# Nanobody changes at a mixed helix-and-strand site on a bacterial carbonic anhydrase

## The site and the starting interface

The site examined here asks one small binding surface to satisfy two kinds of chemistry. One side is a helix where an acidic residue sits among aromatic and aliphatic ones. The other is a strand whose exposed backbone can pair with a partner, flanked by basic and acidic side chains. A binder must cover the greasy patches without stranding the charges between them.

The target is a carbonic anhydrase from Candidatus Levybacteria, a member of an enzyme family that interconverts carbon dioxide and bicarbonate. The binder is a nanobody, a single-domain antibody fragment. Structures and binding outcomes alike are computed: they are plausible estimates from a structure prediction model, and nothing here has been measured.

Target sequence: MSGKAKIGETFFTSVGCMDGRVQKAVGEYASLLFGAEYPDTITRAGLDGAFAKEDIDPEVYEAIKAMIFVSVDKHSSYGIIVHGHEECAGNPVAHDQHKKDIKKSVETIKKMVTGRNIEVRGVYVRLNPRIKIEVVI

Starting nanobody sequence: QVQLVESGGGLVQAGGSLRLSCVVSGSGFDGAKLGWYRQAPGKQRELVAAILGGDIEVYVDSVKGRFTISKDNAKKTVYLQMNSLKPEDTADYFCNLTKLSGPYLNVWGQGTQVTVSS

Numbering runs sequentially along each chain and does not follow an antibody scheme.

In the starting model, the nanobody's CDR1 residue Lys33 forms a salt bridge with target Glu28, hydrogen-bonds to that residue's backbone and packs against target Leu32. In CDR2, Leu52 covers target Glu28 and Tyr29, while the backbone of Gly53 hydrogen-bonds to Glu28. Farther along CDR2, Glu57 pairs with target Arg130, Val58 packs on target Tyr29 and Ile133, and the backbones of Glu57 and Tyr59 bond to the target strand at Ile133 and Val135. Framework residues Asp61 and Lys64 form salt bridges with target Lys99 and Glu134. In CDR3, Thr98 and Leu100 rest on target Leu32 and Ser31.

Each variant below is compared with the template, meaning the best design so far.

## Lys33→Tyr/Leu52→Pro/Gly53→Ala/Tyr59→His

This variant changes CDR1 and CDR2 together: Lys33→Tyr/Leu52→Pro/Gly53→Ala/Tyr59→His. It is predicted to impair binding severely, and the starting design remains the template. Before the changes, Lys33, Leu52 and Gly53 all engage target Glu28, and Tyr59 packs on target Lys132 while its backbone pairs with the strand. Afterwards the model finds no dependable placement, so there are no new contacts to compare. Replacing Leu52 with the smaller proline may sacrifice hydrophobic cover, but the combination cannot show which change matters.

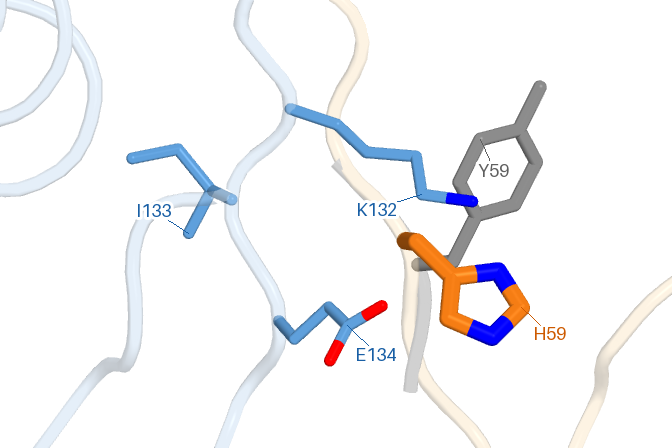
Close-up of Tyr59→His, with the old side chain in gray, the new one in orange and target residues Lys132, Ile133 and Glu134 in blue. Here and below, any dashes link polar atoms that lie close in one sampled model; the text follows the consensus of the predictions, so the two can differ.

## Gly53→Leu/Glu57→Asp/Thr98→Arg/Leu100→Lys

Here the changes span CDR2 and CDR3: Gly53→Leu/Glu57→Asp/Thr98→Arg/Leu100→Lys. The modelled interface deteriorates greatly, and the template is unchanged. In the template, Gly53 bonds to target Glu28 through its backbone, Glu57 pairs with target Arg130, and Thr98 and Leu100 lie against target Leu32 and Ser31. The variant's own position on the target is too uncertain to read contacts from. One possible contributor is the pair of positive charges introduced where uncharged side chains had packed, though none of the changes is tested separately here.

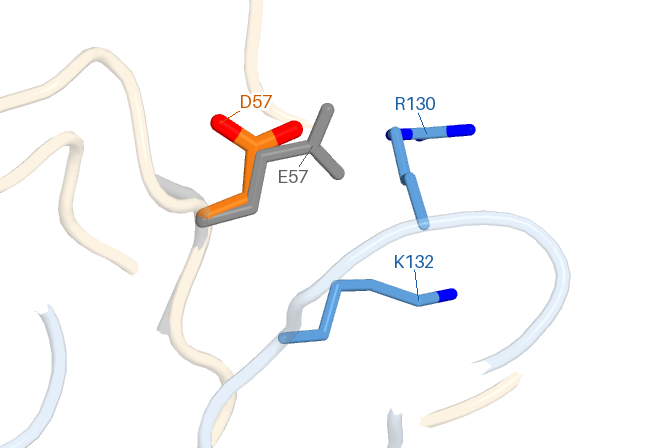
Close-up of Glu57→Asp near target residues Arg130 and Lys132, with the variant laid onto the earlier design's pose.

## Val58→Met

The next variant carries a single CDR2 change, Val58→Met. It is expected to reduce affinity sharply, so the template stays as it was. Val58 packs between target Tyr29, on the helix, and target Ile133, on the strand. With methionine the model no longer gives a trustworthy pose, and the fate of those contacts is unknown. Both side chains are hydrophobic, so lost greasiness is an unlikely cause; the longer methionine may simply be too large for the space valine fills.

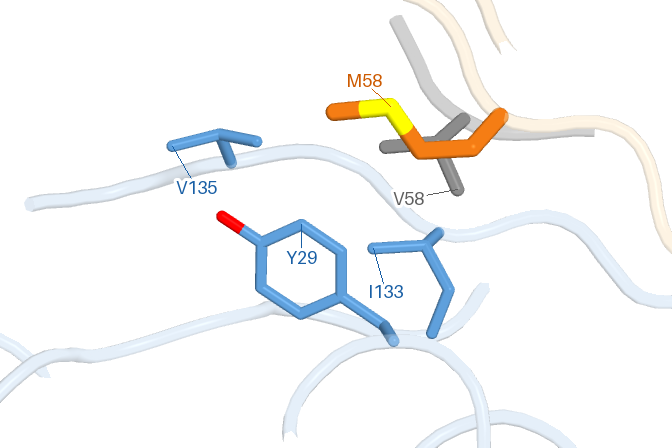
Close-up of Val58→Met beside target residues Tyr29, Ile133 and Val135.

## Glu57→Asp

This variant makes the CDR2 change Glu57→Asp on its own. It is predicted to impair binding, though less drastically than the earlier combination containing it, and the template is retained. Asp57 keeps the salt bridge with target Arg130 and the backbone pairing with target Ile133. What disappears is the packing on target Lys132 and, elsewhere, the hydrogen bond from binder Lys33 to the backbone of target Glu28. Aspartate has the same charge but a shorter side chain, which probably explains the reduced cover over Lys132.

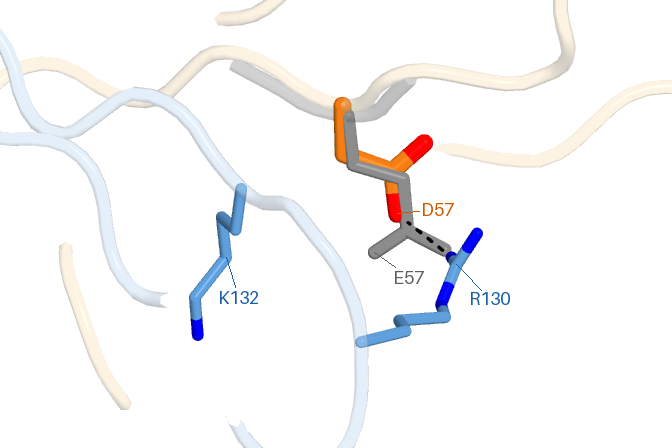
Close-up of Glu57→Asp beside target residues Arg130 and Lys132.

## Leu100→Ile

In CDR3, this variant makes the change Leu100→Ile. The modelled interface improves, and the variant becomes the new template. Leu100 had packed on target Ser31 at the end of the helix; Ile100 instead packs on target Gly35, Ala36 and Glu37 in the adjoining loop. Leucine and isoleucine are equally greasy and similar in size, so the benefit probably comes from shape, with the branched isoleucine better suited to the loop surface.

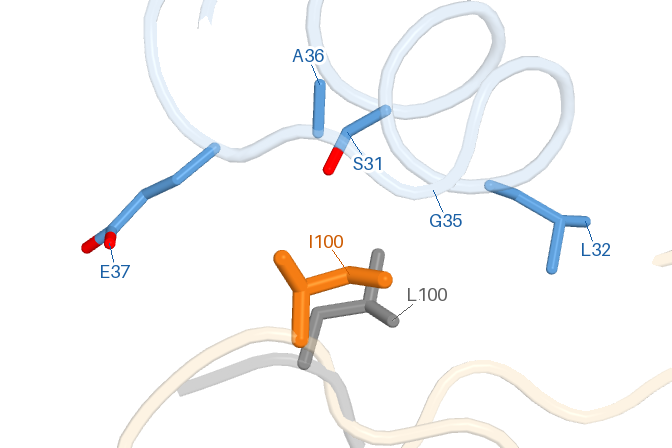
Close-up of Leu100→Ile beside target residues Ser31, Leu32, Gly35, Ala36 and Glu37.

## Gly53→Tyr

This variant places a large aromatic residue in CDR2 through Gly53→Tyr. It is expected to reduce affinity, and the Ile100 design remains the template. Gly53 has no side chain and reaches target Glu28 with a backbone hydrogen bond. Tyr53 loses that bond and packs on Glu28 instead. The exchange does not pay in the model, perhaps because so bulky a side chain is hard to accommodate close to the helix.

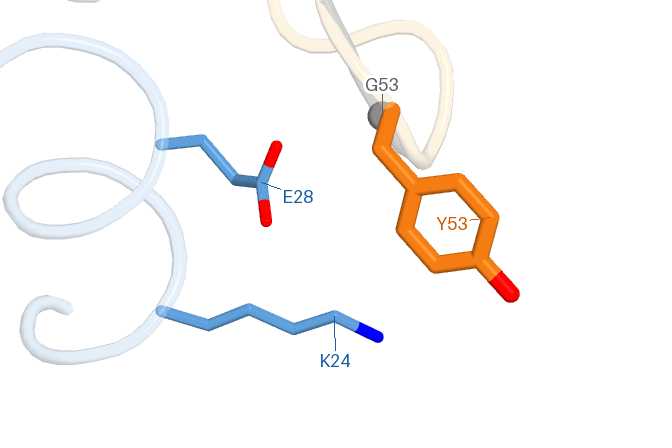
Close-up of Gly53→Tyr beside target residues Lys24 and Glu28.

## Tyr104→Glu

Toward the end of CDR3, this variant makes the change Tyr104→Glu. Predicted binding is essentially unchanged, and the template is kept. Neither tyrosine nor glutamate holds a lasting contact with the target. Even a switch from an aromatic side chain to a negatively charged one therefore has little to disturb, which suggests that this position lies outside the working interface.

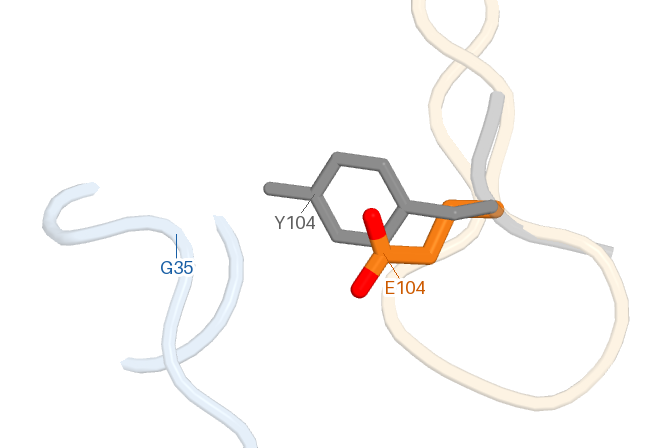
Close-up of Tyr104→Glu, with target residue Gly35 shown.

## Ala50→Thr/Gly53→Asp/Tyr59→Lys/Ser101→His

This variant combines three CDR2 changes with one in CDR3: Ala50→Thr/Gly53→Asp/Tyr59→Lys/Ser101→His. The computed effect is a severe loss of binding, leaving the template in place. Originally Ala50 and Ser101 make only marginal contact with target Leu32 and Glu37, whereas the backbones of Gly53 and Tyr59 bond to target Glu28 and to the strand. The new model is too unsure of the complex to show what replaces them. Asp53 would bring a negative charge toward acidic Glu28, a plausible source of repulsion, but its share of the damage is not isolated.

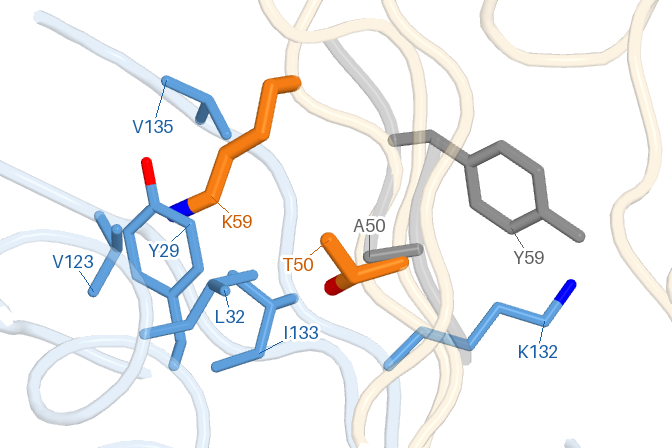
Close-up of Tyr59→Lys and Ala50→Thr, laid onto the earlier design's pose, near target residues Tyr29, Leu32, Val123, Lys132, Ile133 and Val135.

## Leu52→Phe/Gly53→Ser/Glu57→Val/Val58→Tyr

All the changes in this variant fall in CDR2: Leu52→Phe/Gly53→Ser/Glu57→Val/Val58→Tyr. It is predicted to impair binding by a wide margin, and the template does not move. The residues replaced include Leu52 and Val58, which pack on target Tyr29, and Glu57, which pairs with target Arg130. No reliable arrangement emerges for their successors. Uncharged Val57 cannot answer the charge of Arg130, which may contribute, but the separate effects remain entangled.

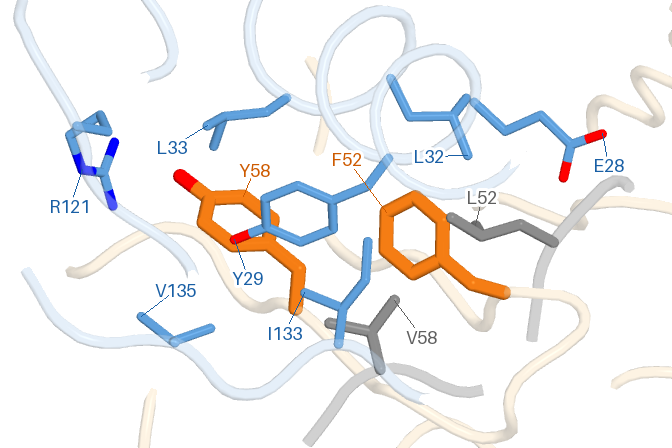
Close-up of Leu52→Phe and Val58→Tyr near target residues Glu28, Tyr29, Leu32, Leu33, Arg121, Ile133 and Val135.

## Ser101→Lys

A lone CDR3 change, Ser101→Lys, defines this variant. Predicted affinity is about the same, and the template stands. Ser101 only grazes target Glu37, while the longer Lys101 packs on it. The opposite charges might be expected to help, yet the added contact brings no visible gain. The contacts do not explain why; possibly the interaction is too exposed to water to count for much.

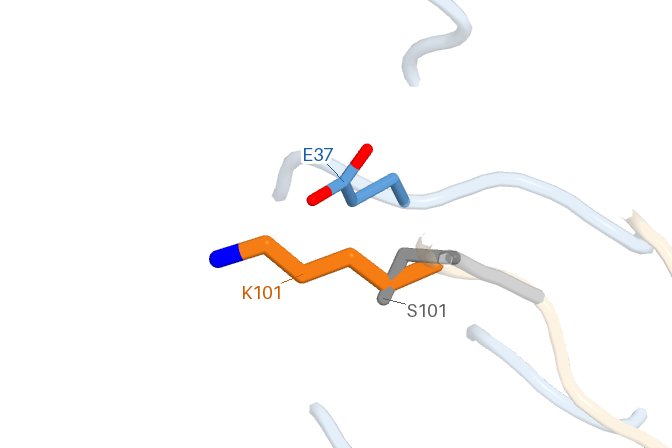
Close-up of Ser101→Lys beside target residue Glu37.

## Lys33→Met

This variant removes a charge from CDR1 through Lys33→Met. The modelled interface neither gains nor loses appreciably, so the template is kept. Lys33 forms a salt bridge with target Glu28, hydrogen-bonds to its backbone and packs on target Leu32. Met33 retains only the packing on Leu32. The greasy part of the contact may therefore matter at least as much as the charged part, since losing the polar interactions carries no clear predicted cost.

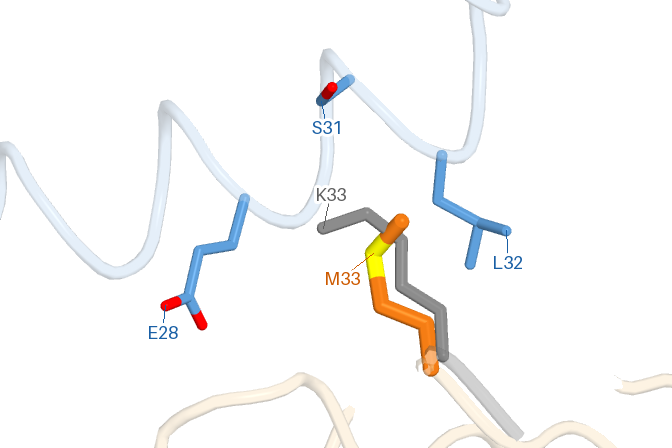
Close-up of Lys33→Met beside target residues Glu28, Ser31 and Leu32.

## Gly53→Pro

At CDR2 position 53, this variant makes the change Gly53→Pro. It is predicted to improve binding and becomes the new template, now carrying Pro53 with Ile100. The backbone hydrogen bond from Gly53 to target Glu28 gives way to packing of Pro53 on the same residue. Tyr53 made a similar exchange with the opposite outcome, so the listed contacts alone do not explain the gain. Proline is far more compact than tyrosine, and its ring stiffens the loop; either property may help.

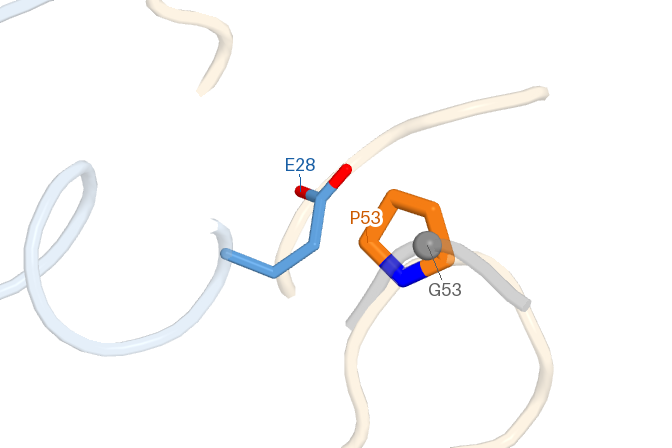
Close-up of Gly53→Pro beside target residue Glu28.

## Lys33→Met/Gly54→Ser/Ile56→Val/Tyr104→Glu

This variant touches all three CDRs: Lys33→Met/Gly54→Ser/Ile56→Val/Tyr104→Glu. The modelled interface improves, and all the changes carry forward into the template. Met33 gives up the polar links to target Glu28 and packs on target Tyr29 and Leu32. Gly54 had no steady target contact, whereas Ser54 hydrogen-bonds to Glu28 through both its backbone and its side chain. Val56 keeps the packing of Ile56 on target Ala25 and Ile133 and adds Ile131. Glu104 still makes no lasting contact.

Neighbors shift too: Pro53 and Ile100 now reach target Leu32, while Ile100 leaves target Ala36 and framework Leu47 leaves target Tyr29. Met33 and Glu104 were each roughly neutral alone in earlier templates, so Ser54, Val56 or cooperation among the changes may be responsible. The new polar contact with acidic Glu28 is a reasonable candidate, but it is not proved.

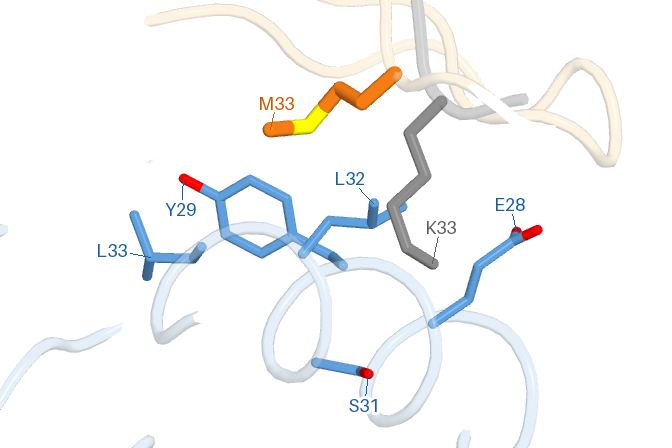
Close-up of Lys33→Met beside target residues Glu28, Tyr29, Ser31, Leu32 and Leu33.

## Leu52→Asn

This variant returns to the center of CDR2 with Leu52→Asn. It is expected to reduce affinity drastically, and the template is unchanged. Leu52 packs on target Glu28 and Tyr29; Asn52 still packs on Glu28 but loses Tyr29. A polar side chain is probably a poor substitute for leucine against the aromatic ring.

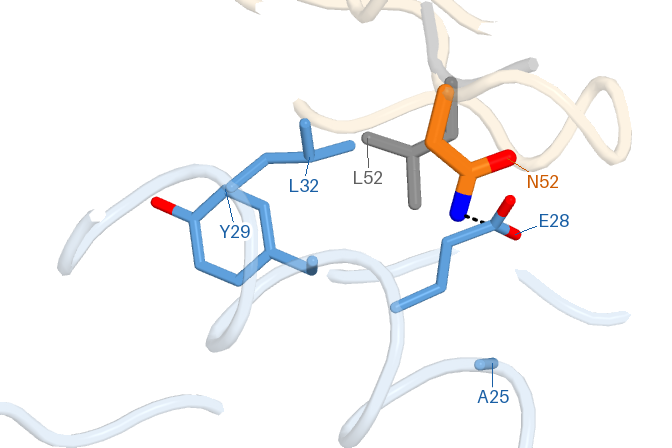
Close-up of Leu52→Asn beside target residues Ala25, Glu28, Tyr29 and Leu32.

## Leu52→Ala

At the same position, this variant makes the change Leu52→Ala. Again the model predicts a severe loss of binding, and the template remains. Ala52 touches target Glu28 but no longer reaches target Tyr29, the same pattern seen with asparagine. Because alanine is nonpolar, avoiding polarity is evidently not enough; its small side chain probably leaves part of the surface uncovered.

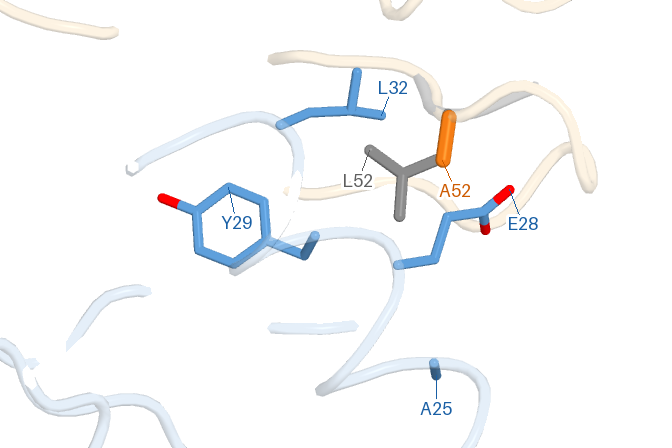
Close-up of Leu52→Ala beside target residues Ala25, Glu28, Tyr29 and Leu32.

## Leu52→Phe

This variant tests a larger hydrophobic side chain through Leu52→Phe. The modelled interface deteriorates severely, and the template is retained. Phe52 itself keeps target Glu28 and Tyr29 and adds Leu32. Around it, however, Met33 loses its packing on Tyr29, and Pro53 loses its packing on Glu28 and Leu32. The aromatic ring is probably too large, gaining its own contact at its neighbors' expense.

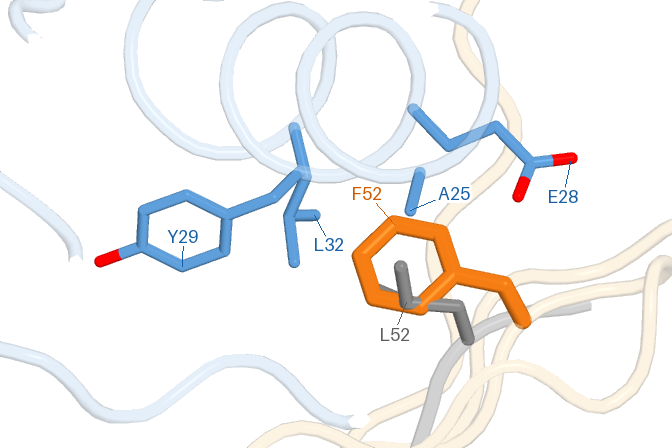
Close-up of Leu52→Phe beside target residues Ala25, Glu28, Tyr29 and Leu32.

## Lys99→Arg

In CDR3, this variant makes the change Lys99→Arg in the binder, not at the target's own Lys99. Predicted binding is much the same, and the template stays in place. Both lysine and arginine make only a fleeting contact with target Leu32. The positive charge is preserved and little contact is at stake, which fits the flat result.

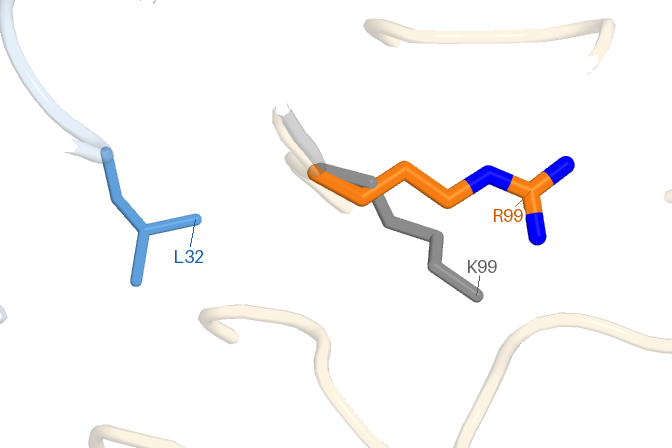
Close-up of binder Lys99→Arg beside target residue Leu32.

## The resulting design

The best design overall is the template that combines Lys33→Met, Gly53→Pro, Gly54→Ser, Ile56→Val, Leu100→Ile and Tyr104→Glu. Its predicted binding is far better than that of the starting design, and its modelled interface is confident.

Final nanobody sequence: QVQLVESGGGLVQAGGSLRLSCVVSGSGFDGAMLGWYRQAPGKQRELVAAILPSDVEVYVDSVKGRFTISKDNAKKTVYLQMNSLKPEDTADYFCNLTKISGPELNVWGQGTQVTVSS

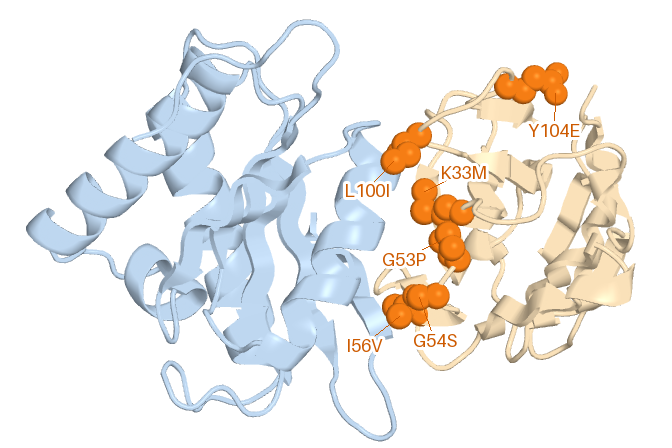
The whole final complex, with the target in pale blue, the binder in pale orange and the side chains that differ from the start as orange spheres.

## What this target wants from a binder

The predictions favor a compact hydrophobic CDR2 center against the target helix. Position 52 is the clearest case: leucine covers target Glu28 and Tyr29, while asparagine, alanine and phenylalanine each fail badly on their own. The side chain should be greasy and of leucine's size. Position 58 also favors valine, which bridges target Tyr29 and Ile133; methionine alone is severely unfavorable, and tyrosine appears only in a failed combination.

Around target Glu28, the predictions favor proline at position 53 and disfavor tyrosine. Other replacements there were tried only in combinations, so they cannot be judged individually. Serine at position 54 offers suitable hydrogen bonds, but it arrived alongside other changes, as did valine at 56. At position 33, methionine can replace lysine without a clear predicted penalty, so a salt bridge to Glu28 does not seem essential.

Along the strand, glutamate at position 57 is preferred to aspartate, even though both pair with target Arg130. Charge alone is thus not enough, and side-chain length seems to matter. The backbone pairing by residues 57 and 59 with target Ile133 and Val135 is worth preserving, although no variant isolates its value. The same caution applies to Asp61 and Lys64, whose salt bridges with target Lys99 and Glu134 were never altered.

In CDR3, isoleucine at position 100 is favored over leucine. Positions 99, 101 and 104 tolerate the single changes tried, making them poor places to seek large gains but possible places to adjust other properties. What the predictions advise against is resizing the side chains at 52 or 58, shortening the one at 57, or assuming that an added contact must mean stronger binding.